A nanobody against a DUF5678 domain-containing protein

We start with a nanobody modelled against a DUF5678 domain-containing protein from the Patescibacteria group. Every structure and every change in binding here comes from computation, and none has been measured.

Target sequence: MRMAIDWTNILKKYKGLWVALLDDQKTVVGSGMSLVKALEQARKKGYENPIMMKVPTKVLPYIGGFCV

Starting nanobody, numbered sequentially rather than by an antibody scheme: QVQLVESGGGLVQAGDSLRLACAASGILSSLVEMGWFRQAPGKEREYIARIYGEGDTTYYADSVKGRYTISRDNAKNTAYLQMNSLKPEDTANYYCAALLLVGPGILYQLRYYWGQGTQVTVSS

This is the structural model for those sequences.
Amino acid sequence: MRMAIDWTNILKKYKGLWVALLDDQKTVVGSGMSLVKALEQARKKGYENPIMMKVPTKVLPYIGGFCV
Amino acid sequence: QVQLVESGGGLVQAGDSLRLACAASGILSSLVEMGWFRQAPGKEREYIARIYGEGDTTYYADSVKGRYTISRDNAKNTAYLQMNSLKPEDTANYYCAALLLVGPGILYQLRYYWGQGTQVTVSS
């Protein structure tokens, strides 16, 4: 079963950044211009191995396969 | 497949120095960090040093800060741990770790790969 997750606010707020997410894939616990900066913020909050996402810099048509 | 081979452990006296090396091989294109963890008998595994990215961002546990220095040779995919002013409480198995970014799409998981460990014993 596939669960849909609404990333609209993440895509707007963190455009062009790396973000660190909890396992729910929507709670942001770190962000930064580099993967390392985002990961460090998450780890300072006690989240050792978060999910990592590179947020796009441009708004693209949003279809399930991303930019397909 | 990632493989990590540690070297440089041994028996030393309090106050001595040791240098550990960890050579990483396999598919490393998504390597995020290399680091060192240790586990003393009857204790939980403790991370002690990490080096990220191009090798200029480091982290040390308070228990070793000022005495240990982590470095990385990116051409050789090798991390080094210089351990100075060693104490008997530094006695442990030392494990090299490599953290890789894995997964399809835009969401990535972080996955550790571990070496077999190398024993460091510090006598008084």
């Amino acid at each position: 079963m596939r669960m849909a997750i609404d990333w609209t606010n993440i895509l707007k707020k963190y455009k062009g950044l790396w973000v660190a997410l909890l396992d729910d894939q929507k709670t942001v616990v770190g962000s930064g211009m580099s993967l390392v900066k985002a990961l460090e913020q998450a780890r300072k909050k006690g989240y050792e191995n978060p999910i990592m996402m590179k947020v796009p810099t441009k708004v693209l048509p949003y279809i399930g396969g991303f930019c397909v | 497949q990632v493989q990590l081979v540690e070297s440089g452990g041994g028996l030393v006296q309090a106050g001595d120095s040791l240098r550990l090396a960890c050579a990483a091989s396999g598919i490393l294109s998504s390597l995020v960090e290399m680091g060192w963890f240790r586990q003393a008998p009857g204790k939980e595994r403790e991370y002690i040093a990490r080096i990220y990215g191009e090798g200029d961002t480091t982290y040390y546990a308070d228990s070793v800060k000022g005495r240990y220095t982590i470095s990385r040779d990116n051409a050789k995919n090798t991390a080094y741990l210089q351990m100075n002013s060693l104490k008997p409480e530094d006695t442990a198995n030392y494990y090299c770790a490599a953290l890789l970014l894995v997964g399809p799409g835009i969401l990535y998981q972080l996955r550790y790969y571990w070496g077999q460990g190398t024993q460091v014993t510090v006598s008084s």

The nanobody's CDR3 lies along a target strand, where its Tyr108 forms backbone hydrogen bonding with target Met52. Around it, binder Leu101, Ile106, Leu107 and Leu110 cover a largely hydrophobic surface. CDR1 and CDR2 face a target helix, with binder Glu33 forming a salt bridge to target Arg43.

1. The first step combines p.Arg50Tyr and p.Leu110Asn. Binder Arg50 forms a salt bridge with target Glu48 and lies against the like-charged Arg43, while Leu110 rests on target Leu39, Asn49 and Met52. Predicted affinity decreases sharply, and no reliable pose emerges. Losing the salt bridge or putting an amide on a greasy patch could each be responsible.

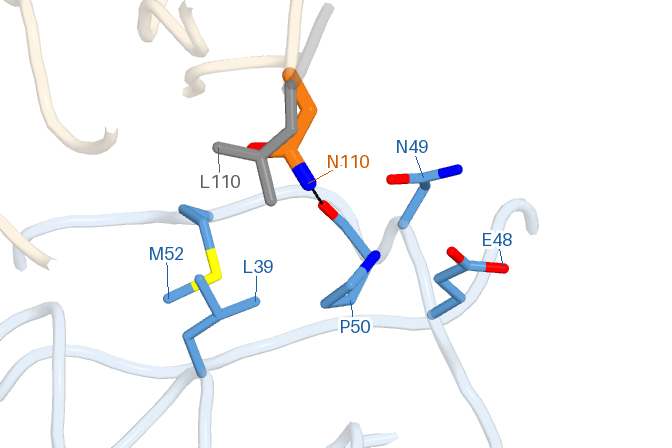
The p.Leu110Asn site with target Leu39, Asn49 and Met52, showing the old side chain in gray, the new one in orange and target residues in blue. In every panel, a dashed line is a polar contact in that particular model; the text follows the consensus of the predictions, so the two can differ.

2. Next come p.Tyr52Ile and p.Leu101Ile. Tyr52 touches target Val36 and Glu40 and hydrogen-bonds to Arg43; Leu101 meets target Trp18, Leu35 and Met52. The prediction hardly moves, so the starting design stays. Ile52 keeps only target Val36, Ile101 keeps only Leu35, and binder Leu110 leaves target Leu39. A new hydrogen bond from binder Thr57 to target Glu40 may partly compensate.

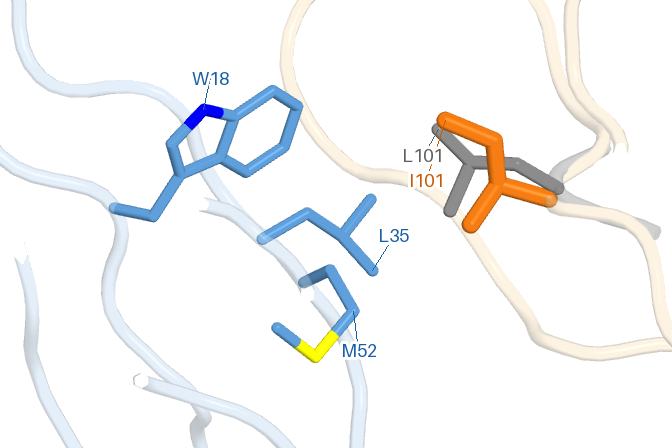
The p.Leu101Ile site with target Trp18, Leu35 and Met52.

3. With p.Tyr52Arg and p.Leu110Tyr, we replace the ring on the target helix and the leucine on target Leu39, Asn49 and Met52. The pair comes out behind in the prediction. The nanobody sits differently: Arg52 finds no lasting partner, while Tyr110 touches target Trp18 and pairs with the Met52 backbone. Perhaps the ring is too bulky for the leucine's place, or the arginine is repelled by target Arg43.

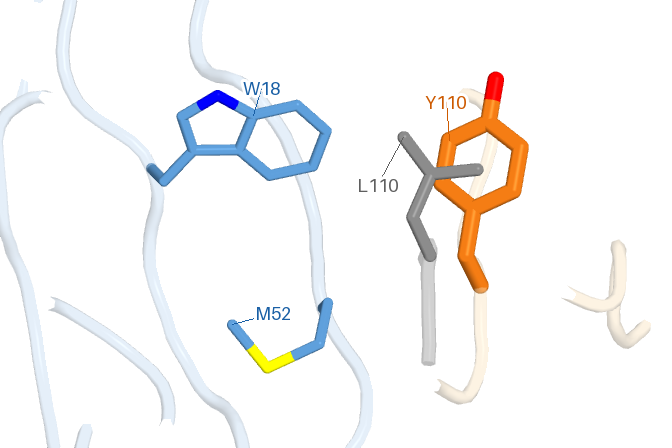
The p.Leu110Tyr site with target Trp18 and Met52, the old binder laid onto the new pose.

4. In CDR1, p.Val32Leu lengthens a side chain that rests on target Leu35. Predicted affinity decreases. The leucine touches the same residue and gains no partner, which suggests that the smaller valine fits this spot better.

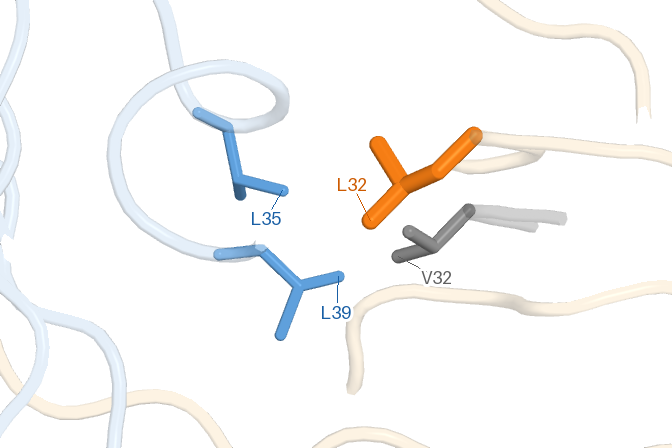
The p.Val32Leu site with target Leu35 and Leu39.

5. Now p.Asp56Ser in CDR2 joins p.Gln109Asn in CDR3, and neither old residue has a steady contact with the target. This design comes out ahead in the prediction and becomes the best design so far. Ser56 stays out of contact and Asn109 only grazes target Ile51, so the contacts explain little and neither mutation can take the credit alone.

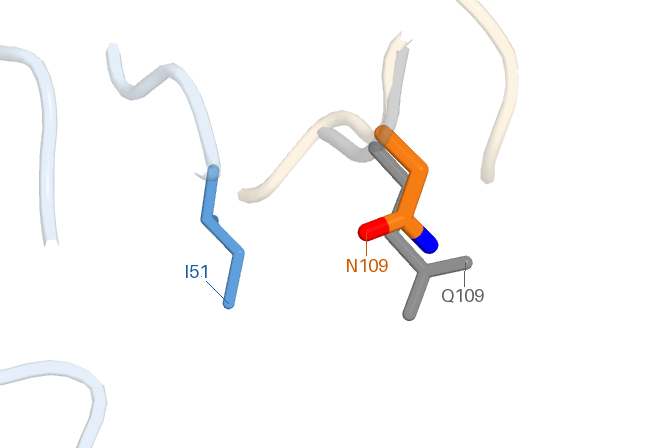
The p.Gln109Asn site with target Ile51.

6. This step tries p.Tyr52Trp, at the ring touching target Val36, Glu40 and Arg43, with p.Leu101Asp, at the leucine touching target Trp18, Leu35 and Met52. The design falls far behind in the prediction, and its placement is uncertain. Burying a carboxylate among hydrophobic residues is a likely cost, although the larger tryptophan may also crowd the helix.

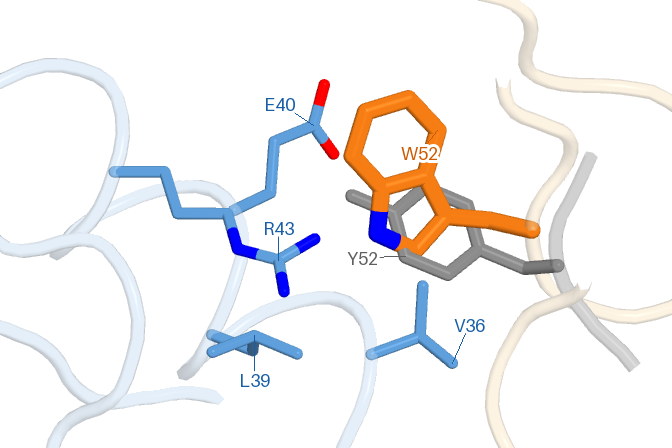
The p.Tyr52Trp site with target Val36, Leu39, Glu40 and Arg43.

7. Within CDR3 we make p.Pro104Glu and p.Tyr108Phe. Pro104 has no stable contact, whereas Tyr108 lies on target Trp18 and Met52 and bonds to the Met52 backbone. Predicted affinity increases, and both mutations are carried forward. Phe108 retains those interactions, and Glu104 has no regular partner. Binder Ile106 gains backbone hydrogen bonding with target Lys54, while Leu107 lets go of target Gln25 and Ile51. Removing the proline may let the loop pair further along the strand, and phenylalanine may better suit its nonpolar surroundings.

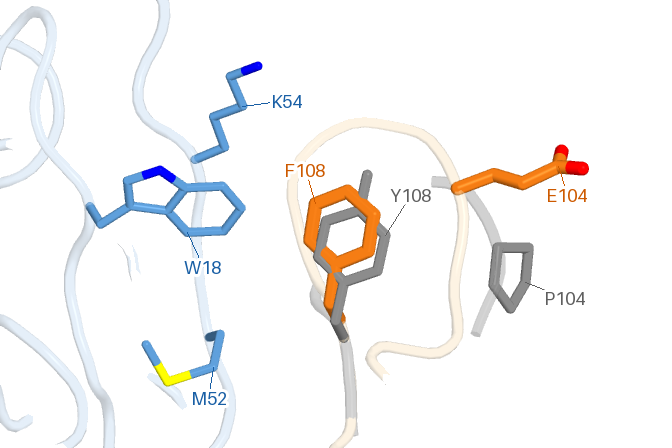
The p.Tyr108Phe and p.Pro104Glu sites with target Trp18, Met52 and Lys54.

8. The mutations p.Asn109Lys and p.Tyr112Trp alter lightly engaged residues: Asn109 brushes target Ile51, and Tyr112 now only skims target Arg43, Glu48 and Asn49. Predicted affinity is essentially unchanged, and neither is kept. Lys109 reaches target Phe66 and Trp112 hydrogen-bonds to target Asn49, but binder Arg50 stops leaning on target Arg43. These changes may simply cancel.

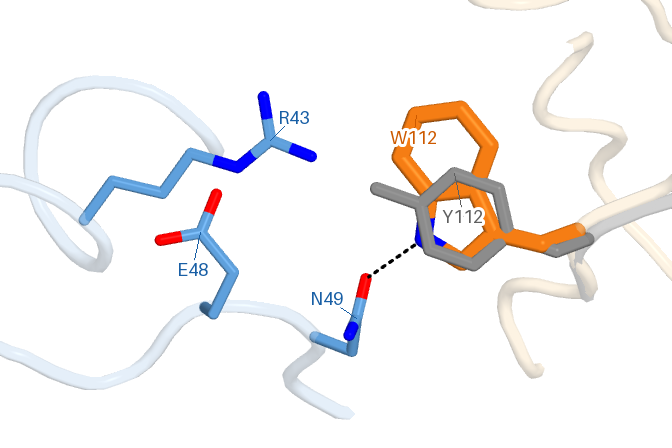
The p.Tyr112Trp site with target Arg43, Glu48 and Asn49.

9. In CDR2, p.Gly53Val adds a side chain at a position with no persistent target contact. The variant comes out ahead in the prediction and is now the best design so far. Valine makes no steady contact either, so the interface offers no direct explanation. It may restrict a flexible loop next to binder Tyr52.

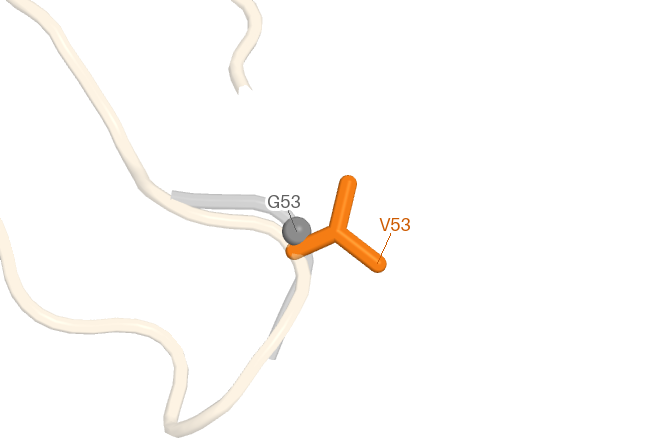
The p.Gly53Val site, with no target residue close enough to be drawn.

10. Nearby, p.Thr57Lys replaces a threonine that has no lasting hold on the target. The two designs are about level in the prediction, and threonine stays. Lys57 forms a salt bridge with target Glu40, but binder Tyr52 loses the hydrogen bond it has by now made to that glutamate. One polar interaction seems to be traded for another.

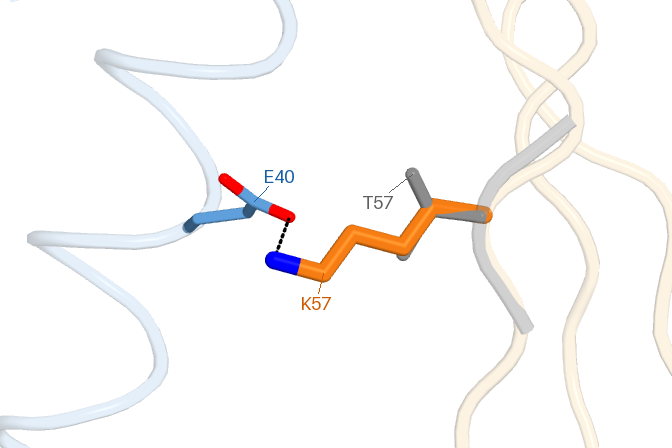
The p.Thr57Lys site with target Glu40.

11. With p.Ile106Val we shorten a residue that touches target Trp7, Met53 and Pro56 and pairs with the Lys54 backbone. Here predicted affinity decreases. Valine keeps the backbone pairing and target Trp7, but exchanges Met53 and Pro56 for Phe66. Isoleucine's extra carbon probably helps fill this hydrophobic site.

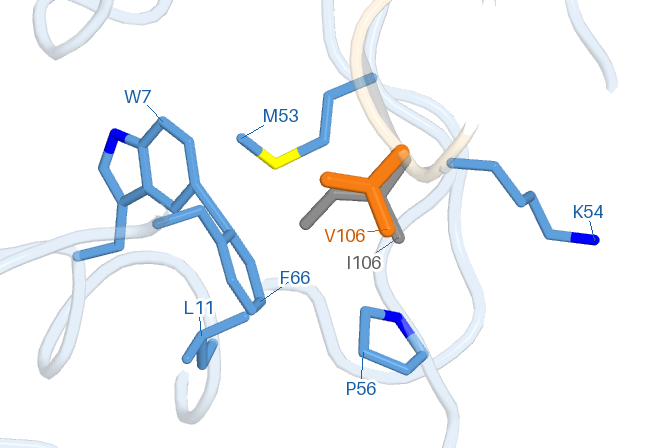
The p.Ile106Val site with target Trp7, Met53, Lys54, Pro56 and Phe66.

12. Next door, p.Leu107Val trims the side chain lying against target Trp7 and Met53. The prediction shows little difference, and leucine is retained. Valine reaches the same partners, so a compact hydrophobic group appears to be enough here.

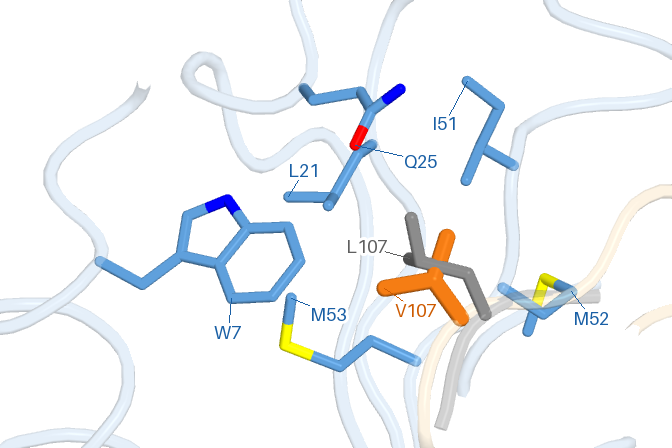
The p.Leu107Val site with target Trp7, Met53 and their neighbours.

13. We now pair p.Arg50Glu with p.Phe108Val. Arg50 bridges to target Glu48 near Arg43, and Phe108 covers target Trp18 and Met52 while bonding to the latter's backbone. There is a large decrease in predicted affinity, with no dependable pose. Glutamate could repel target Glu48, and valine could leave the ring's space unfilled; this step cannot separate the two.

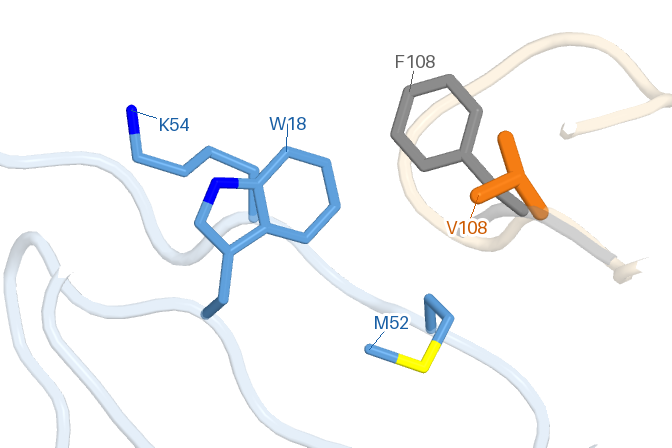
The p.Phe108Val site with target Trp18, Met52 and Lys54.

14. The pair p.Arg50Met and p.Asn109Ser changes the partner of target Glu48 and the residue grazing target Ile51. The result is behind the best design so far in the prediction. Met50 only brushes target Arg43, Ser109 has no steady contact, and binder Tyr52 loses its hydrogen bond to target Glu40. The missing salt bridge is a plausible cause, consistent with the other replacements of Arg50, though each comes with a second mutation.

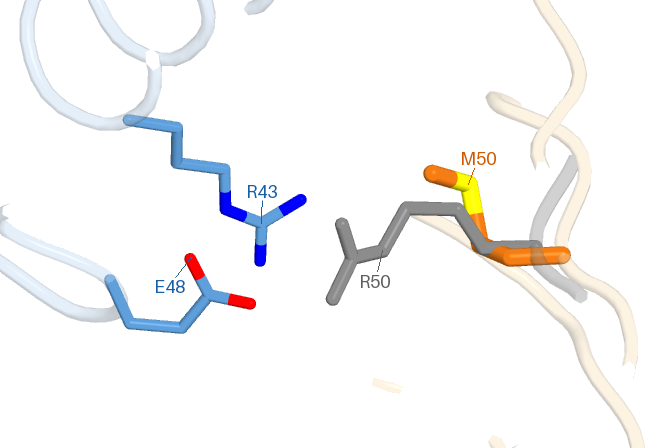
The p.Arg50Met site with target Arg43 and Glu48.

15. Then come p.Glu54Val and p.Leu110Lys. Glu54 lightly touches target Ser34, Leu35 and Val36, and Leu110 sits on target Leu39, Asn49 and Met52. Predicted affinity decreases steeply, and the nanobody cannot be placed with confidence. A charge on the leucine's hydrophobic patch is the likelier problem, since the other, more polar replacements there also accompany losses, but Val54 may contribute.

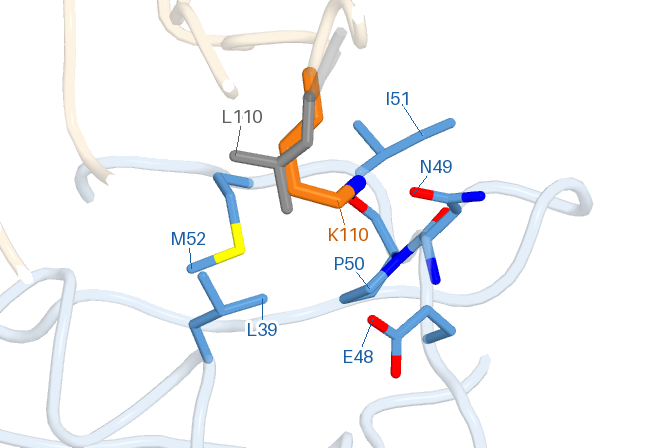
The p.Leu110Lys site with target Leu39, Asn49, Met52 and their neighbours.

16. This step combines p.Leu107Met, at the contact with target Trp7 and Met53, and p.Phe108Tyr, which restores the hydroxyl to the ring on target Trp18 and Met52. In the prediction it comes out behind. Met107 additionally reaches target Leu21, Gln25 and Ile51, and Tyr108 keeps the ring's interactions, but binder Ile106 loses target Trp7. The longer methionine may displace its neighbour, or the hydroxyl may be unfavorable.

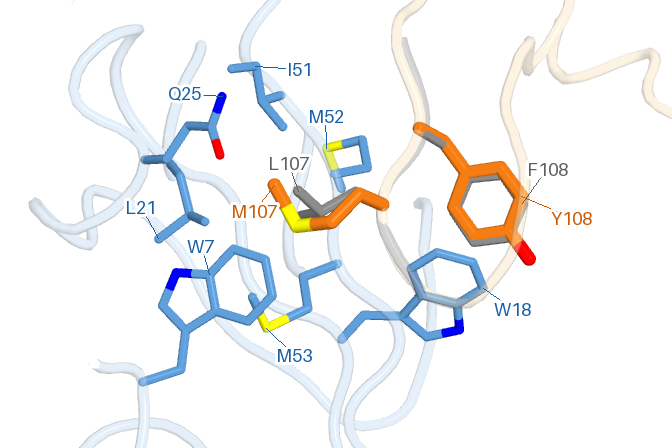
The p.Leu107Met and p.Phe108Tyr sites with target Trp7, Trp18, Leu21, Gln25, Ile51, Met52 and Met53.

The best design overall is the one from step 9, carrying p.Gly53Val, p.Asp56Ser, p.Pro104Glu, p.Tyr108Phe and p.Gln109Asn. It comes out far ahead of the start in the prediction, with a confidently modelled interface.

Final sequence: QVQLVESGGGLVQAGDSLRLACAASGILSSLVEMGWFRQAPGKEREYIARIYVEGSTTYYADSVKGRYTISRDNAKNTAYLQMNSLKPEDTANYYCAALLLVGEGILFNLRYYWGQGTQVTVSS

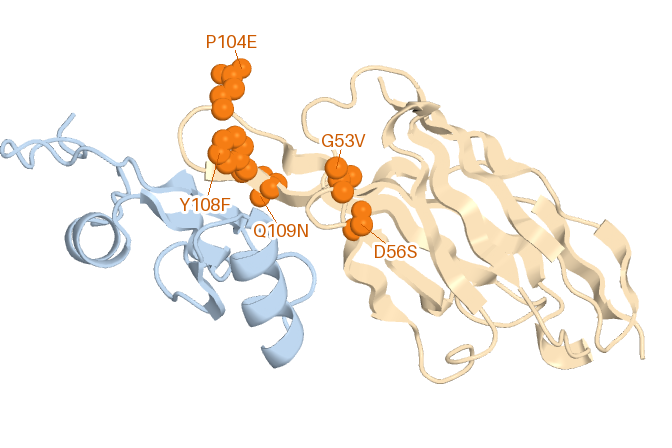
The final complex, with the target in pale blue, the binder in pale orange and side chains that differ from the start as orange spheres.

So what does this target want? The predictions favor a CDR3 that pairs with the backbone of target Met52 and Lys54 and covers the surrounding surface with hydrophobic side chains. That means an aromatic ring at binder position 108, phenylalanine in the best design, against target Trp18 and Met52. It also means isoleucine at 106, leucine or valine at 107, and leucine at 101 and 110.

Around the target helix, the predictions favor binder Val32 on Leu35, Glu33 opposite Arg43 and Arg50 opposite Glu48. Binder Tyr52 meets target Val36, Glu40 and Arg43, although isoleucine at both 52 and 101 is tolerated. Positions with little direct contact also deserve attention, as valine at 53 shows.

The predictions argue against enlarging Val32 or shortening Ile106. With less certainty, because the mutations come in pairs, they also argue against removing Arg50, losing the ring at 108, or placing polar or charged groups at 101 or 110. An added contact does not by itself raise predicted affinity, particularly when a neighbouring residue gives one up.